A nanobody against a Bathyarchaeota MoaD family protein

The target was a MoaD family protein, or possibly one domain of it, from a Candidatus Bathyarchaeota archaeon: MSVRVRVLLHANFRETVGKREIIEEINSNSTLRDILDKLAQKYGRDFKQIVDPGTGAISLEFLVSINGRIMRDANVKLNNDDVLILSIPVGGG

The starting binder was a nanobody (VHH) of 118 residues: QVQLQESGGGLVQPGGSLRLSCIASGRTSSIDFVGWFRQVPGKERTFVSGIFGSGDDTYYVNSVKGRFTISRDRAKNTVYLQMNSLKPEDTAVYYCAALTTGYTQEYWGQGTQVTVSS

The site ran across the target's strands, including Leu8, His10, Leu63, Val83 and Ile85, and onto the loops bearing Arg20, Ile70 and Pro89. The nanobody's CDR2 lay by the target's His10, its CDR3 by Leu63 and Ile70, and its CDR1 by Ile85 and Pro89. Framework residues Phe37, Phe47 and Trp108 also met the target, and Lys65 paired with its Glu21. Numbering is sequential along each chain and follows no antibody scheme. All structures and binding effects here were computed, and none was measured. Mutated positions always belong to the binder, and the residues they touch belong to the target.

The first mutant was F52Y, in CDR2, where Phe52 rested against His10, Ile85 and Ser87. It was predicted to bind far worse than the starting design. The model could not place it reliably, so its contacts were unknown. Tyrosine adds only a hydroxyl, which suggested that this partly hydrophobic spot lacked either room or a partner for a polar group at the ring's tip.

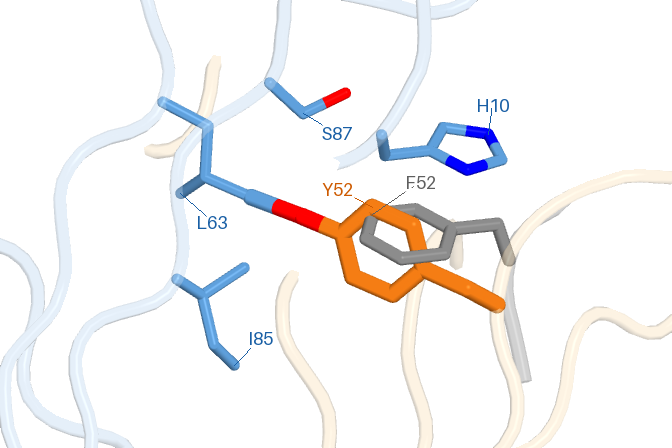
F52Y beside His10, Leu63, Ile85 and Ser87, with the old side chain gray, the new one orange and the target's residues blue. Dashes in these pictures mark polar contacts in a single prediction; the description keeps to bonds found in a majority of the models.

F33D, L99A and Y103F came together. Phe33 in CDR1 lay against Ile85, while in CDR3 Leu99 covered Leu63 and Ile70 and Tyr103 grazed Arg72. This mutant scored far below the starting design and had no dependable binding arrangement. Putting a charge beside Ile85 and shortening the leucine could each have disrupted hydrophobic packing, but the three effects could not be separated.

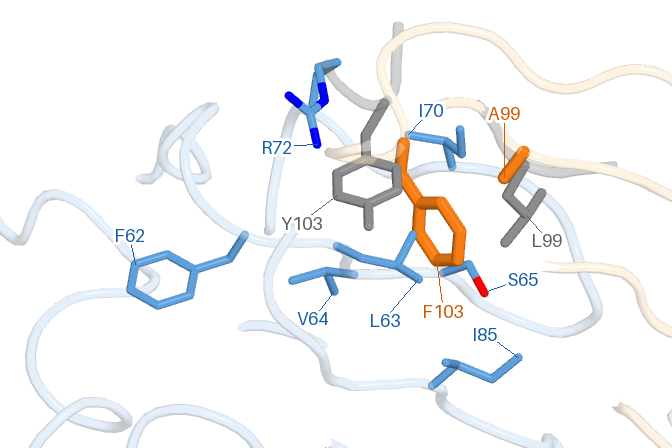
Y103F and L99A laid onto the earlier design's pose, near Leu63, Ile70, Arg72 and Ile85.

D32S changed a CDR1 aspartate that sat against Pro89. The model rated it about as likely to bind as the starting design, which was retained. Serine made only glancing contact with Leu63, Pro89 and Val90, so the acid was apparently dispensable beside these nonpolar residues.

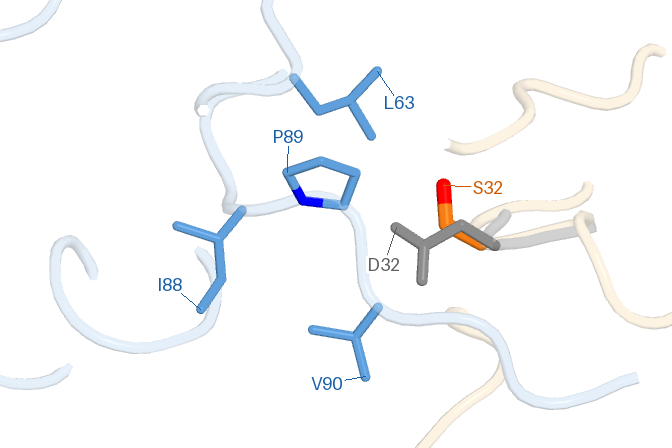
D32S near Leu63, Pro89 and Val90.

D57Y replaced a CDR2 aspartate that leaned on His10, hydrogen-bonded to it and formed a salt bridge with Arg14. Predicted binding was far worse, and no trustworthy complex emerged. A bulky, neutral ring cannot make that salt bridge and probably fitted poorly where the short acid had served both partners.

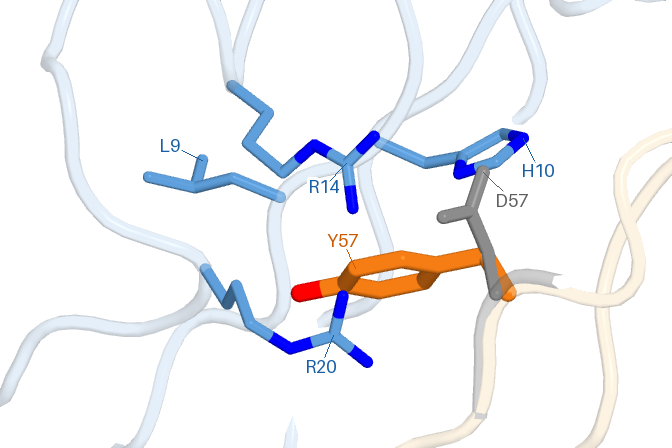
D57Y laid onto the earlier design's pose, near His10, Arg14 and Arg20.

The next mutant combined D57Y with Y59E and T101M. Besides Asp57's links to His10 and Arg14, this involved Tyr59, which lay against Leu8 and Arg20 and hydrogen-bonded to the backbone of Leu9, and Thr101 in CDR3, which brushed Pro89. It was far less likely to bind, by the model, and its position on the target was uncertain. D57Y alone had caused such a drop, so the result showed only that the other mutations did not rescue it.

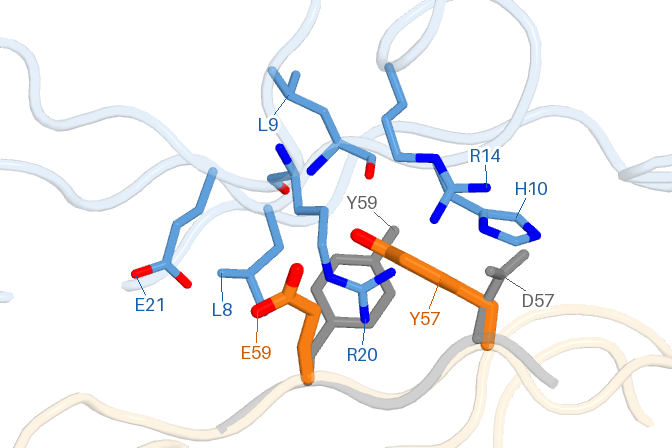
Y59E and D57Y laid onto the earlier design's pose, near Leu8, His10, Arg14 and Arg20.

G53F added a ring to CDR2 at a glycine with no consistent target contact. The mutant scored above the starting design and became the best design so far. Phe53 made no lasting contact either, and Asp32 lost its contact with Pro89, so the interface did not explain the gain. Replacing a flexible glycine may have steadied the loop.

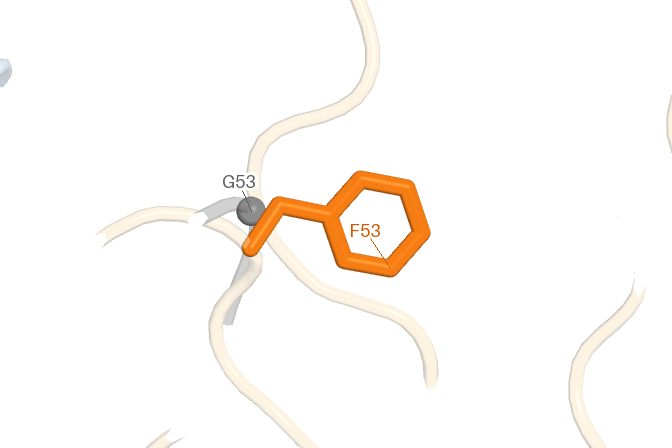
G53F, with no target residue close enough to be drawn.

F52N, T104P and E106T were then made on that background. Phe52 had its contacts with His10, Ile85 and Ser87. In CDR3, Thr104 lightly touched Leu60 and Ile70, and Glu106 lay along Arg69 and Ile70, hydrogen-bonding to the latter's backbone. The combination was predicted to bind far worse than the best design so far, and could not be positioned with confidence. Losing the ring at 52 or the acid beside Arg69 was a plausible cause, though no mutation was isolated.

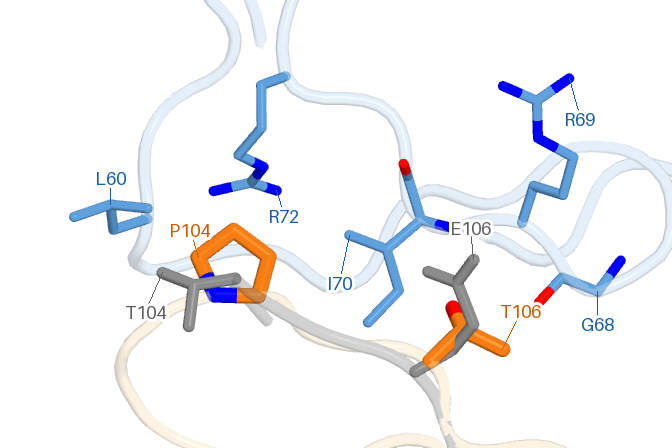
T104P and E106T laid onto the earlier design's pose, near Leu60, Arg69, Ile70 and Arg72.

D32A, S54Q and E106D changed all three CDRs. Asp32 by now had no regular partner, Ser54 just reached His10, and Glu106 held Arg69 and Ile70. By the model this mutant was more likely to bind, and all three mutations were carried forward. Ala32 restored contact with Pro89, Gln54 settled against His10 with a backbone hydrogen bond, and Asp106 preserved the glutamate's contacts and charge. The added contacts may have helped, but the credit belonged to the set.

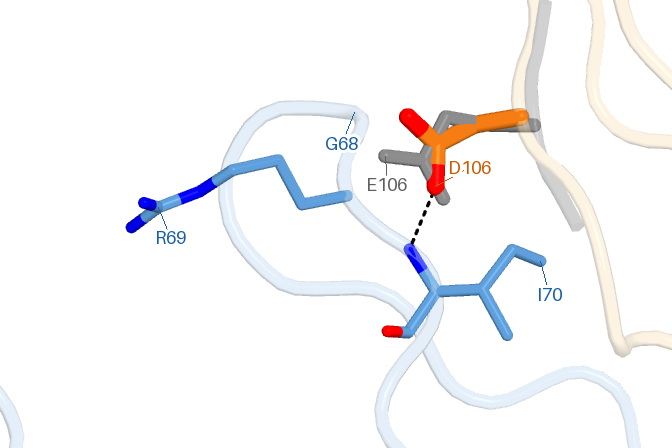
E106D beside Gly68, Arg69 and Ile70.

S29D altered a CDR1 serine that skimmed Gly92 and Gly93 at the target's tail. It scored level with the best design so far and was set aside. Asp29 found no consistent partner, as might be expected beside a glycine tail that offered no positive side chain.

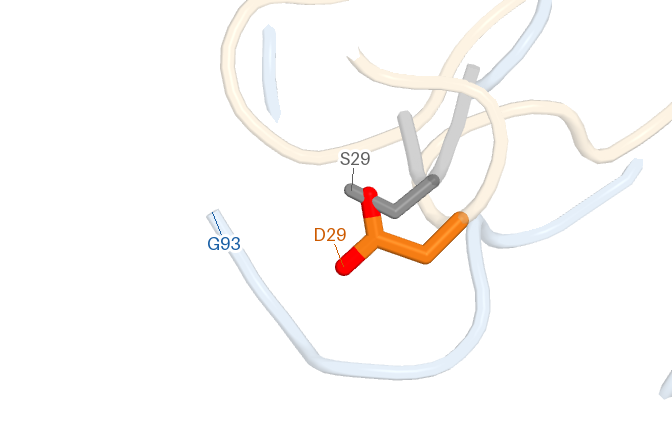
S29D near Gly93.

T104V exchanged a hydroxyl for a methyl group on the threonine that lightly touched Leu60 and Ile70. The mutant was predicted to bind better and became the best design so far. Val104 fitted against Ile70 and made a backbone hydrogen bond with Arg72. The binder's Gln105 also gained a hydrogen bond to Arg72, although Gln54 no longer leaned on His10. The likely benefit was a closer seating of this stretch of CDR3.

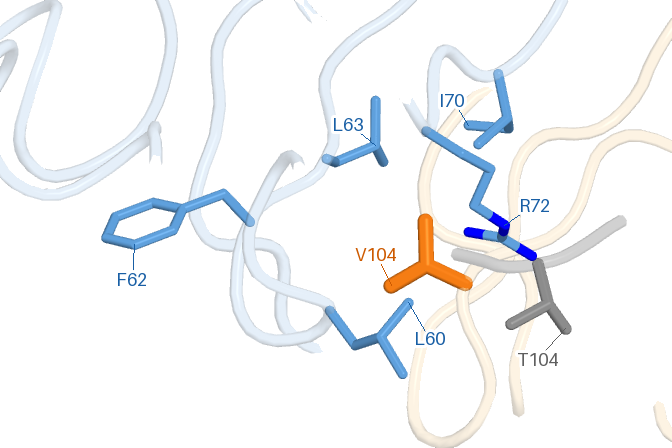
T104V among Leu60, Ile70 and Arg72.

V104P changed the same position, where valine met Ile70 and bonded through the backbone with Arg72. It scored above the valine design and replaced it. Pro104 kept those contacts and added Leu60, while the neighboring Tyr103 came to rest against Leu60 and Arg72. Proline's ring may have held the loop in a suitable shape. The result also suggested that proline had not been the problem in the earlier mutant with F52N and E106T, though the background differed.

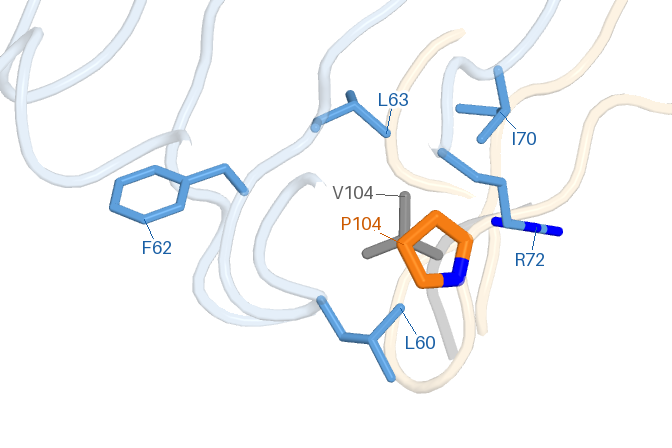
V104P among Leu60, Ile70 and Arg72.

P104N put a polar side chain in place of that proline, which touched Leu60, Ile70 and Arg72. Predicted binding was about unchanged, and proline stayed. Asn104 preserved the contacts and added hydrogen bonds to the backbone of Leu60 and Phe62. Tyr103 traded its packing against Leu60 and Arg72 for a backbone hydrogen bond with Arg72, and Leu99 reached Gly68. Hydrogen bonding seemed able to substitute for proline's fit, so the position did not strictly require a hydrophobic or rigid residue.

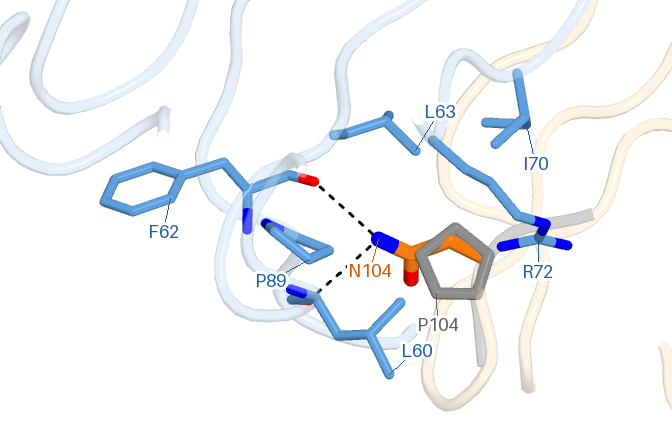
P104N near Leu60, Phe62, Ile70 and Arg72.

F52S removed the ring that spanned His10, Ile85 and Ser87. The mutant was less likely to bind, by the model, than the best design so far. Ser52 reached only His10, and Asp57 lost its hold on that histidine and lay against Arg20. Leu99 picked up Gly68 and Ile85, evidently without making up the loss. Together with F52Y, this suggested that the spot suited a large side chain with no polar tip.

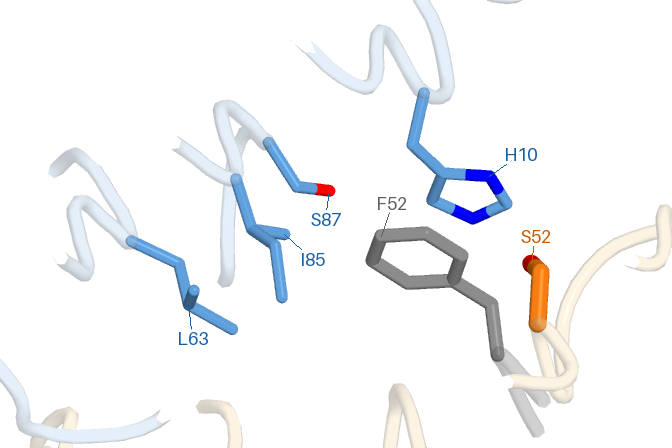
F52S beside His10, Ile85 and Ser87.

Y59Q replaced the CDR2 tyrosine that lay against Leu8 and Arg20 and bonded to the backbone of Leu9. It scored below the best design so far. Gln59 still touched Leu8, but its hydrogen bond went to the backbone of Arg20. Asp57 gained a salt bridge with Arg20 while losing its hydrogen bond to His10, and Phe52 lost Ser87. Tyrosine's broad ring and well-placed hydroxyl probably helped keep CDR2 aligned.

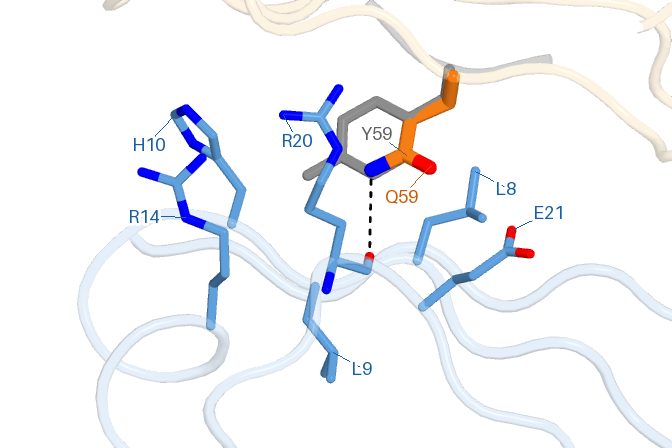
Y59Q near Leu8, Leu9, His10 and Arg20.

A32V enlarged the CDR1 alanine that sat against Pro89. The model saw no real difference in binding, and alanine was kept. Val32 extended to Leu63 and Val90 as well as Pro89, but Pro104 lost Leu60. The changes may have offset each other, or this position may simply have mattered little, as D32S had suggested.

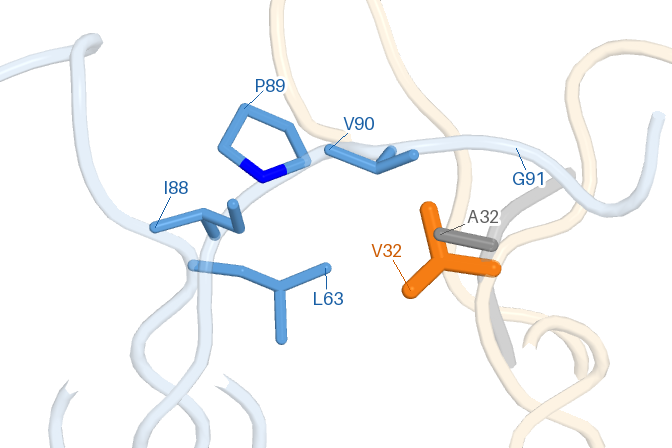
A32V near Leu63, Pro89 and Val90.

L99Y introduced an aromatic ring at the CDR3 leucine covering Leu63 and Ile70. This mutant was predicted to bind far worse. Tyr99 kept both contacts and added Ser65 and Gly68, hydrogen-bonding to the serine and to the glycine's backbone. Elsewhere, Asp57 paired with Arg20, Tyr59 bonded to Arg14 and Thr101 met Val90, but Phe52 lost Ile85 and Gln54 lost its bond to His10. The larger ring may have shifted the whole nanobody, so that its extra contacts came at the expense of CDR2's fit.

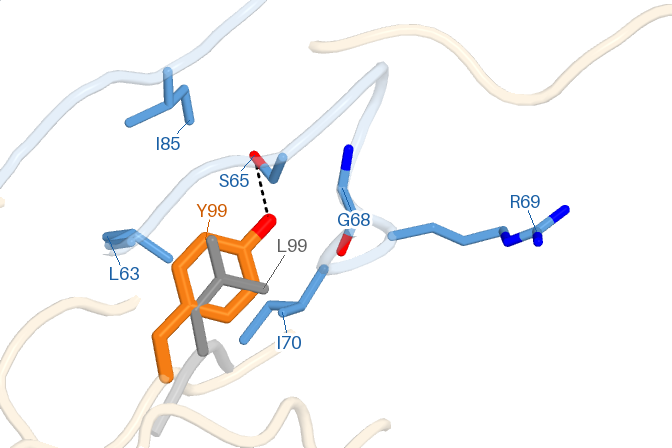
L99Y among Leu63, Ser65, Gly68 and Ile70.

The best design overall was the V104P mutant, which differed from the start by D32A, G53F, S54Q, T104P and E106D. It scored far above the starting design, and its interface was modelled with confidence.

Its sequence was: QVQLQESGGGLVQPGGSLRLSCIASGRTSSIAFVGWFRQVPGKERTFVSGIFFQGDDTYYVNSVKGRFTISRDRAKNTVYLQMNSLKPEDTAVYYCAALTTGYPQDYWGQGTQVTVSS

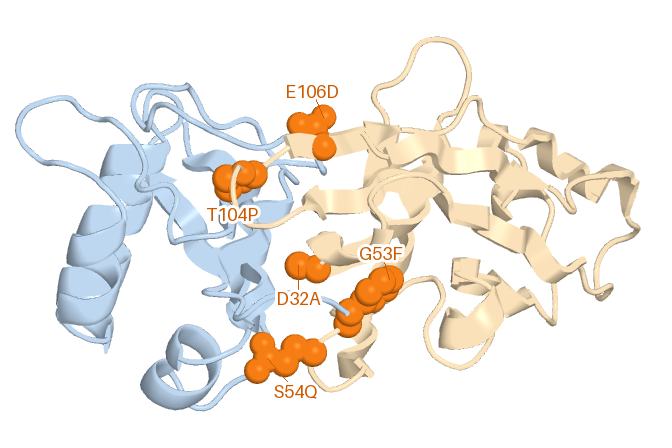
The whole final complex, with the target pale blue, the binder pale orange and the side chains that differ from the start as orange spheres.

The predictions favored a binder whose CDR2 kept Phe52 against the target's His10, Ile85 and Ser87, a short acid at 57 for His10 and Arg14, and Tyr59 over Leu8 and Arg20. Phenylalanine at 53 was preferred to glycine despite making no steady contact. In CDR3 they favored a medium-sized aliphatic residue at 99 for Leu63 and Ile70, and proline or asparagine at 104 to seat the loop by Leu60, Ile70 and Arg72. Asp106 formed a salt bridge with Arg69 in the final model, but it and Gln54 were supported only as part of a set. The binder's Phe33, Phe37, Phe47 and Trp108 supplied further aromatic contacts that were never tested singly, while the mutations tried alone at 29 and 32 made little difference.

The predictions argued against tyrosine or a small polar residue at 52, tyrosine at 57 or 99, and glutamine at 59. Extra contacts at one position were no guarantee of better predicted binding, especially when they loosened CDR2's hold around the target's His10 and Ile85.